Minibinder variants against L-ectoine synthase

Target, L-ectoine synthase from Enterobacterales: MEFIKNRFCHWNGEHLVVDTMARSHKMVNSMGTGEGLVSFDGFGADLIRFSKDEGMQNHTHLGHHILFVLSGTGYVIYAGEKHKIEPGVCYFVNGQIDHAIKATSDLVMLVVGNNHCAVDSQDRTTLVPYREGTPEELKV

Starting binder: MIEYNYDDISSEKRLEALAQLIELIHLLIEEVKKKKPDRERLKEIKKDMLNAIVYVMYAEGTKSEDIEELVKESLKND

Co-folded model of the target and the binder:
């Protein structure tokens, strides 16, 4: 019987525990890493990780995503508005609206959505300037 | 098929839906890796994943228009 190694987390009865990933890739335009978990018919899921003070610069992309914070803390900027994130938080992104992420700890997120691009694809993100008035401490 | 109670949007129920979504992702991975994936099975798993996502979006207060847009775009190729 072949051992199956595609589980990336498990429920311990109280919360999710995220397992170590062996196939992570550095993401384009970020110091973060990502693992493409699955893709089918344009719909897919990734696991993304950032170290404290890193994240995703302000950007747009095709496709819409829902993001779950599995562990860690940070901020999301969406349409220029700041939102705190922590484990259990889920949020929606219209990908064509400018958004950014800043980690305030080691941060792990599950991303699920349509028009799924590979985590190391040059087409995954299109960088755009942060909106005027964005606090410098939230920029990556 | 997993059904969600839209009258109960507690943090505990949202985490349960996330756990179910994670299990569905694992099932999708397993099916995609088969020599002859069952396309009807894949579509069923995708729909169950979408149902979990819709529940969580609803429980987090996401606008109906955004939920509808995600569902529509996700089912475009069905």
């Amino acid at each position: 019987m072949e051992f199956i190694k595609n589980r990336f987390c498990h429920w311990n009865g109280e919360h999710l525990v995220v397992d170590t990933m062996a196939r992570s890739h550095k993401m384009v335009n970020s110091m973060g890493t990502g693992e493409g978990l699955v893709s089918f018919d344009g719909f897919g899921a990734d696991l993304i990780r950032f170290s404290k003070d890193e994240g995703m610069q302000n950007h747009t992309h095709l496709g819409h995503h829902i993001l779950f914070v599995l562990s860690g803390t940070g901020y999301v900027i969406y349409a220029g508005e700041k939102h705190k994130i922590e484990p259990g938080v889920c949020y929606f992104v219209n990908g064509q609206i400018d958004h950014a992420i800043k980690a305030t700890s080691d941060l792990v997120m599950l991303v699920v959505g349509n028009n799924h691009c590979a985590v190391d694809s040059q087409d995954r993100t299109t960088l755009v300037p942060y909106r005027e008035g964005t606090p410098e401490e939230l920029k990556v | 098929m997993i059904e969600y109670n839209y009258d109960d949007i507690s943090s505990e129920k949202r985490l349960e839906a996330l756990a179910q979504l994670i299990e569905l992702i694992h099932l999708l991975i397993e099916e995609v890796k088969k020599k002859k994936p069952d396309r009807e099975r894949l579509k069923e798993i995708k729909k169950d994943m979408l149902n979990a996502i819709v529940y969580v979006m609803y429980a987090e207060g996401t606008k109906s228009e955004d939920i509808e847009e995600l569902v529509k775009e996700s089912l475009k190729n069905d």

Nothing here is measured; all structures and effects on binding are computed predictions.

1. How does binding shift, if at all, with p.Val56Asn in the binder's second helix? Result: It is predicted to shift sharply upward, and this variant becomes the parent, the best design so far and the basis for further substitutions. Val56 touches target Phe68 and Cys90; Asn56 keeps only Phe68. The salt bridge to target Asp41 passes from binder Lys46 to Arg39. These changes do not readily explain the gain.

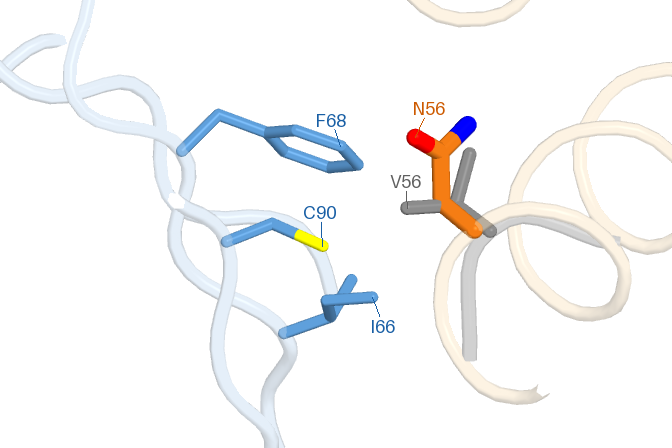
Close-up of p.Val56Asn, with the old side chain gray, the new one orange, and target Ile66, Phe68 and Cys90 blue. These views use one predicted model apiece and draw its polar contacts as dashes; only those that persist from model to model count as bonds in the text.

2. Should p.Leu70Ser, in the third helix, go into affinity maturation? Result: No; it is predicted to undermine binding severely. Leu70 rests against target His64 and Phe92, whereas the variant cannot be placed reliably. Small, polar serine probably leaves those rings uncovered.

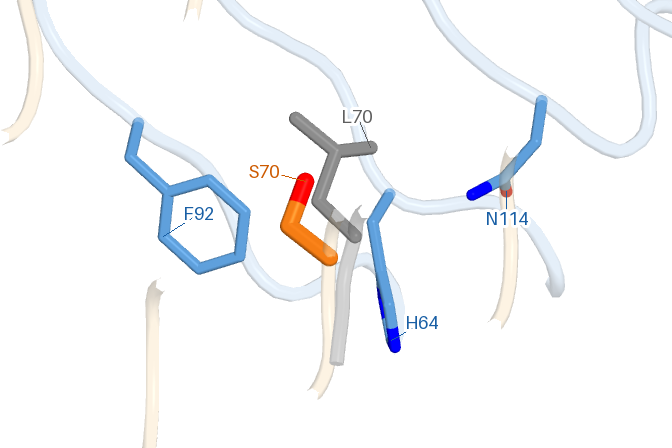
p.Leu70Ser overlaid on the parent's pose, with target His64, Phe92 and Asn114.

3. I only have budget for variants that improve binding. Does p.Ile53Tyr qualify? Result: It doesn't; predicted binding drops steeply. Ile53, in the second helix, meets target Ile66 and Val112. The variant has no dependable binding geometry, perhaps because tyrosine is too bulky for this hydrophobic patch.

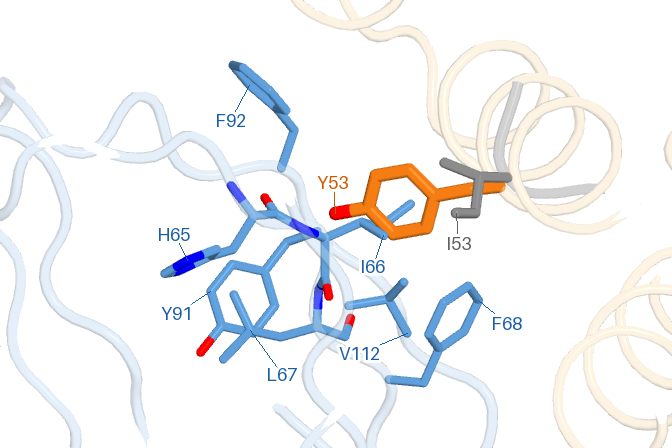
p.Ile53Tyr overlaid on the parent's pose, with target Ile66, Phe68, Phe92 and Val112.

4. Is the p.Val32Ile variant predicted to be the better binder? Result: No, predicted worse. Val32, in the first helix, sits against target Val38, while isoleucine only grazes target Val38, Ser39 and Phe40. The bridge to target Asp41 reverts from binder Arg39 to Lys46. The larger side chain seems to fit less snugly.

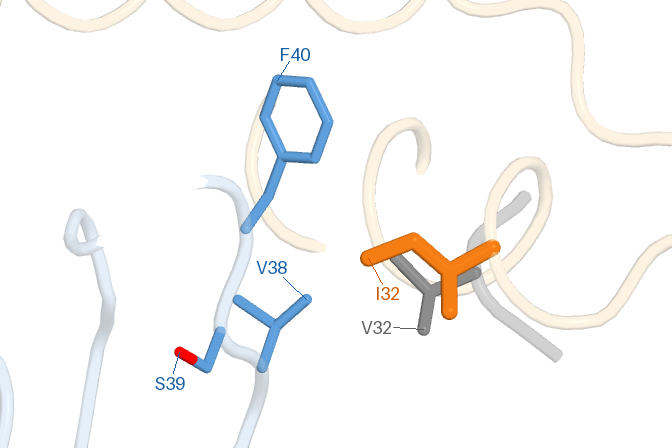
p.Val32Ile with target Val38, Ser39 and Phe40.

5. What's the binding outcome of p.Val32Lys? Result: A large predicted reduction. No trustworthy placement emerges. A long, charged side chain is presumably a poor partner for target Val38, and together with round 4 this suggests a preference for compact valine.

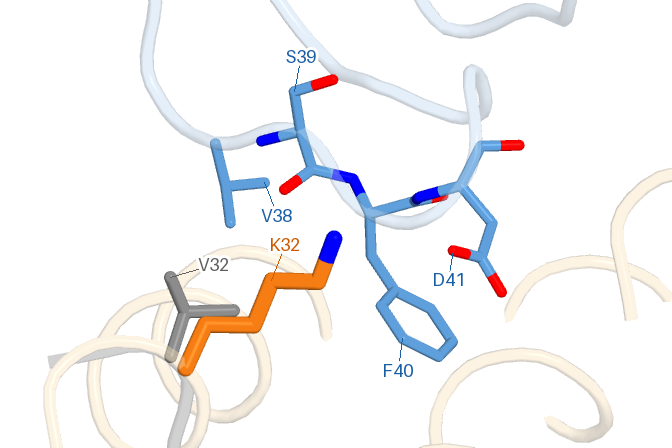
p.Val32Lys overlaid on the parent's pose, with target Val38, Phe40 and Asp41.

6. Can you tell me whether binding shifts with p.Ile25Met? Result: It shifts far downward in the model. Ile25, in the first helix, nestles among target Phe8, Ala45 and Leu110. The variant's placement is uncertain. Methionine is also hydrophobic, so isoleucine's branched shape may be what matters.

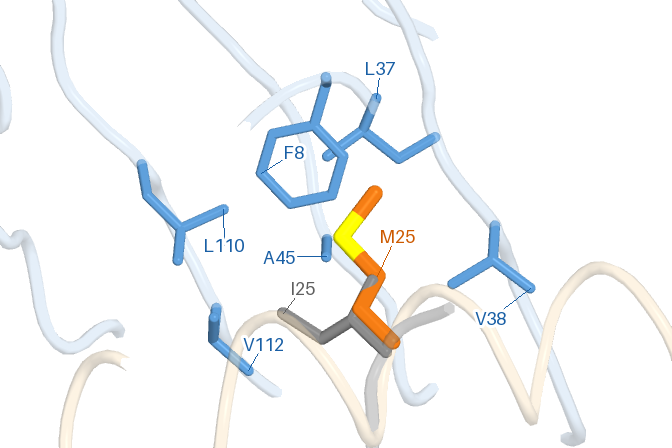
p.Ile25Met overlaid on the parent's pose, with target Phe8, Ala45 and Leu110.

7. Should p.Ile25Glu with p.Met49Ile be carried forward? Result: No; the pair is expected to weaken binding greatly. The model finds no convincing arrangement. Glutamate would bring charge into the hydrophobic site of binder Ile25, and isoleucine might miss target Phe43, which Met49 reaches from the second helix. Either could be responsible.

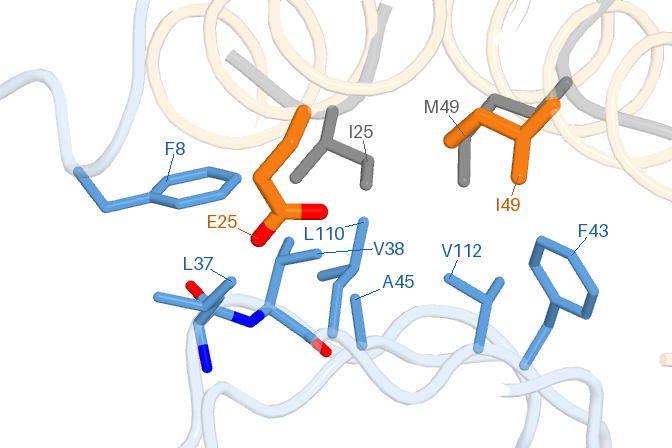
p.Ile25Glu and p.Met49Ile overlaid on the parent's pose, with target Phe8, Phe43 and Leu110.

8. Does p.Thr62Val with p.Leu70Phe qualify for my budget? Result: It qualifies; predicted binding rises greatly, making this the new parent. Binder loop residue 62 stays against target Phe92. Phe70 keeps leucine's contacts with target His64 and Phe92 and adds His65, Ile66 and Gly113. Binder Glu60 gains a hydrogen bond to the target Cys90 backbone, and binder Leu15 reaches target Leu16. The aromatic ring plausibly fills its site better, and valine may suit Phe92 better than polar threonine, but their contributions cannot be separated.

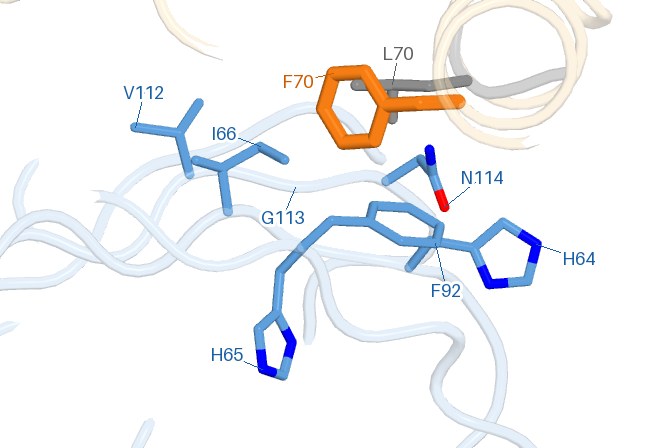
p.Leu70Phe with target His64, His65, Ile66, Phe92 and Gly113.

9. Is the variant with p.His26Leu and p.Arg39Met the better binder? Result: No, predicted far worse. In the first helix, Leu26 still touches target Ile4 and Phe8, but trades Arg7 for Asn6 and lacks histidine's hydrogen bond to the Phe8 backbone. In the second, Met39 keeps target Phe40 but cannot form a salt bridge with Asp41. Binder Leu15 and Leu18 also lose packing around target Trp11 and Leu16. Both polar and hydrophobic losses may contribute.

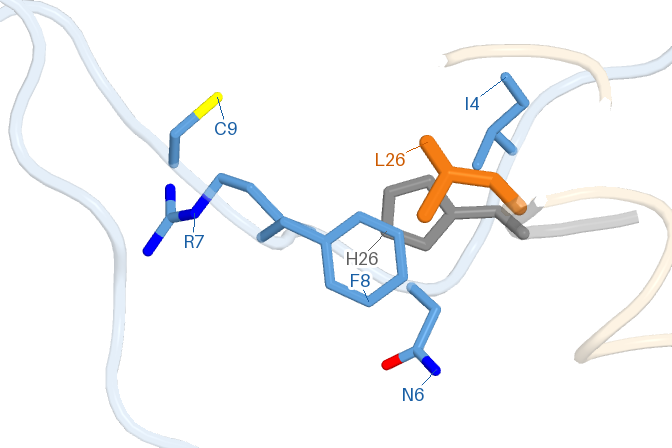
p.His26Leu with target Ile4, Asn6, Arg7 and Phe8.

10. What's the outcome of p.Glu69Gly with p.Phe70Tyr? Result: A large reduction in computed binding. Glycine gives up Glu69's hydrogen bond and packing with target His64, and may loosen the third helix. Tyr70 retains target His64 and Phe92 and reaches Asn114, but loses His65, Ile66 and Gly113. Its hydroxyl may fit poorly, though either substitution could do the damage.

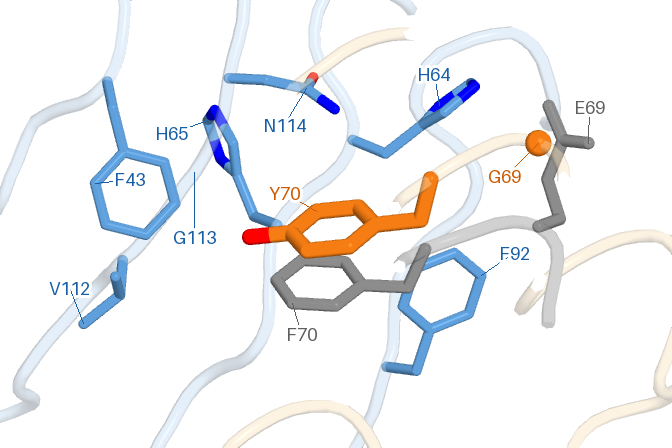
p.Glu69Gly and p.Phe70Tyr with target His64, Phe92 and Asn114.

11. How does binding shift, if at all, with p.His26Lys? Result: It isn't predicted to shift appreciably, so the parent stays. Lysine keeps target Phe8, leaves Ile4 and Arg7, and hydrogen-bonds to the backbone of Cys9 instead of Phe8, which may compensate. Binder Glu23 loses its bridge to target Arg7 at no apparent cost.

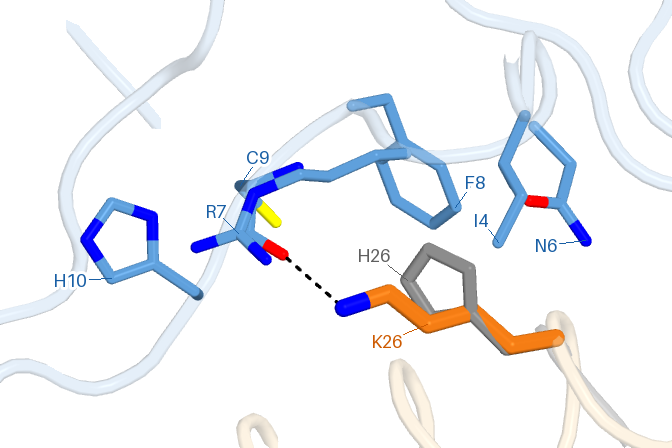
p.His26Lys with target Ile4, Arg7, Phe8 and Cys9.

12. Should p.Lys46Tyr, in the second helix, go into affinity maturation? Result: No; it badly undermines modelled binding. Both side chains lie against target Phe40 and Phe43. However, binder Lys43 loses target Phe40, binder Leu50 loses target Phe43, and binder Glu60 loses its hydrogen bond to target Cys90. The rigid ring may disturb packing that flexible lysine allows.

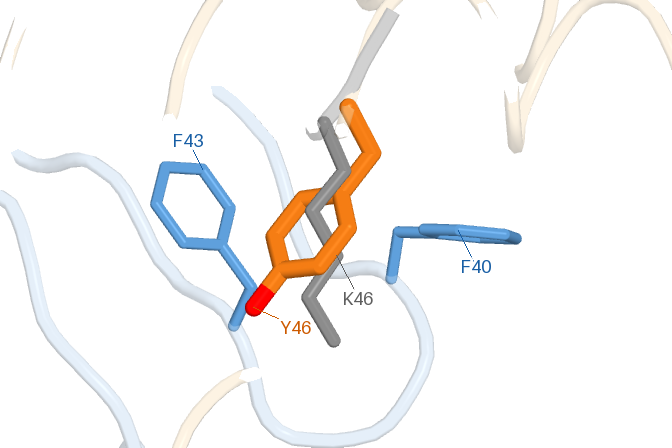
p.Lys46Tyr with target Phe40 and Phe43.

13. If I fund only improvements, does p.Leu42Ala qualify? Result: It doesn't; predicted binding is flat. Alanine preserves this second-helix position's contact with target Phe40, which binder Val32 now touches too. Leucine's extra bulk appears dispensable.

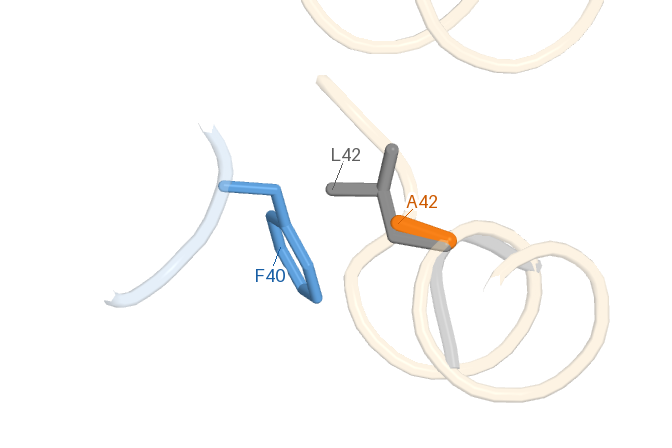
p.Leu42Ala with target Phe40.

14. Does p.His26Val with p.Phe70Leu make the better binder? Result: No, predicted much worse. The complex cannot be modelled with confidence. Valine's side chain cannot hydrogen-bond to the target Phe8 backbone, and leucine probably covers less around target His65, Ile66 and Gly113. Their separate effects remain unknown.

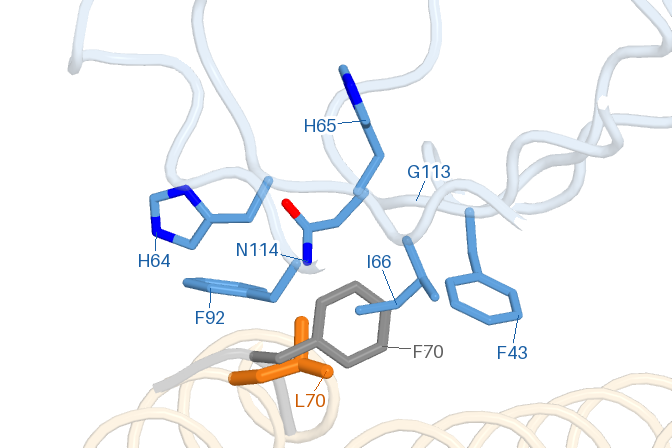
p.Phe70Leu overlaid on the parent's pose, with target His64, Ile66 and Phe92.

15. What's the binding outcome of p.Glu60Asp with p.Phe70Tyr? Result: A steep predicted reduction. The shorter Asp60, in the second helix, still touches target Cys90 but loses Val89 and the backbone hydrogen bond. Tyr70 holds only target His64 and Phe92. The resemblance to round 10 casts suspicion on tyrosine, although neither round isolates it.

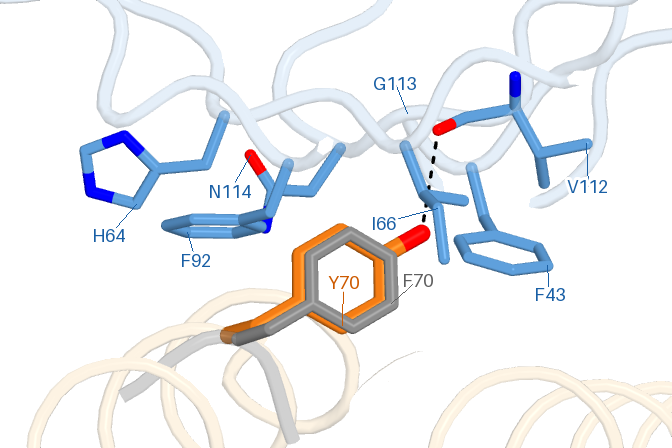
p.Phe70Tyr with target His64, Ile66, Phe92 and Gly113.

16. Does binding shift with p.His26Tyr and p.Leu42Ala? Result: It is predicted to hold about level, and the parent is retained. Tyr26 leans on target Arg7 and Phe8 without histidine's Ile4 contact or backbone hydrogen bond, while Ala42 still meets target Phe40. A new salt bridge from binder Glu30 to target Arg7 may offset the losses.

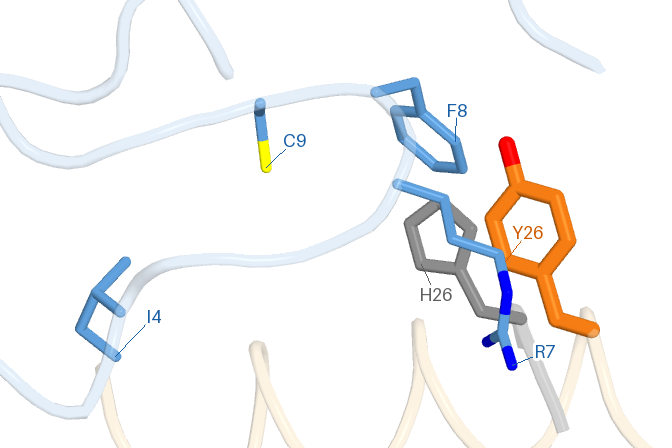
p.His26Tyr with target Ile4, Arg7 and Phe8.

17. Should p.Ala19Val with p.Glu23Tyr be carried forward? Result: No; expected binding is far weaker. In the first helix, Ala19 touches target Trp11 and Glu23 pairs with target Arg7; neither replacement keeps a lasting contact. Binder Leu15 and Leu18 also lose packing around target Trp11 and Leu16. Since round 11 tolerates losing the Arg7 bridge, crowding by the larger side chains may matter more.

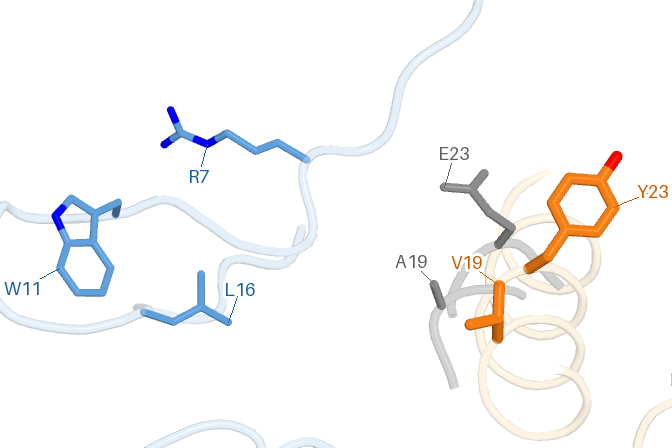
p.Ala19Val and p.Glu23Tyr with target Arg7, Trp11 and Leu16.

18. Does p.Ile2Val with p.His26Tyr earn a place in my budget? Result: It doesn't; computed binding is essentially flat. Binder loop residue 2 makes no stable target contact in either form. Tyr26 keeps only target Arg7, and binder Glu60 loses its hydrogen bond to target Cys90. Neither that bond nor histidine's bond to target Phe8 appears essential.

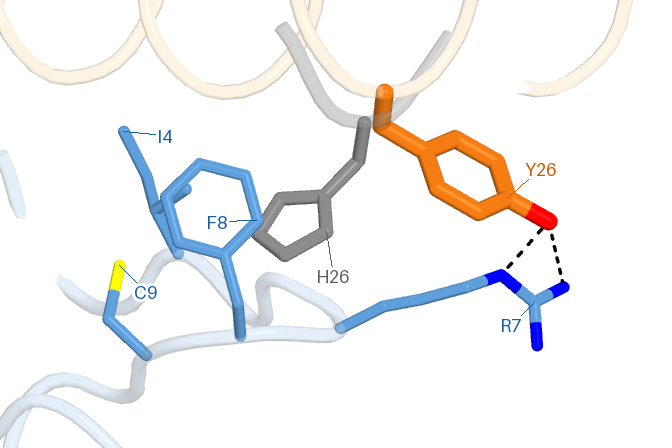
p.His26Tyr with target Ile4, Arg7, Phe8 and Cys9.

The best design overall comes from round 8. It carries p.Val56Asn, p.Thr62Val and p.Leu70Phe, has a confidently modelled interface, and is predicted to bind far better than the start.

Final binder: MIEYNYDDISSEKRLEALAQLIELIHLLIEEVKKKKPDRERLKEIKKDMLNAIVYNMYAEGVKSEDIEEFVKESLKND

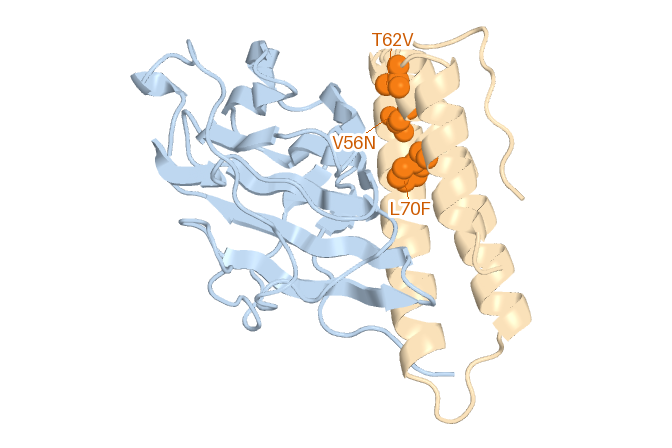
The final complex, with the target pale blue, the binder pale orange, and side chains that differ from the start as orange spheres.

What does this target want from a binder? The predictions favor a closely fitted, largely hydrophobic face: binder Ile25 among target Phe8, Leu37, Ala45 and Leu110, binder Val32 on target Val38, and binder Ile53 on target Val112. They favor binder Asn56 beside target Phe68, for unclear reasons, and binder Val62 and Phe70 together around target Phe92. Flexible binder Lys46 suits target Phe40 and Phe43, and the first helix's packing on target Trp11 and Leu16 looks worth preserving. Binder position 42 accepts alanine, and position 26 accepts histidine, lysine or tyrosine, all bearing polar groups.

On the binder, the predictions disfavor methionine at 25, larger residues at 32, tyrosine at 46 or 53, and serine at 70. Evidence from paired substitutions, which is less certain, also argues against charge at 25, aliphatic residues at 26, tyrosine at 70, and added bulk at 19 and 23.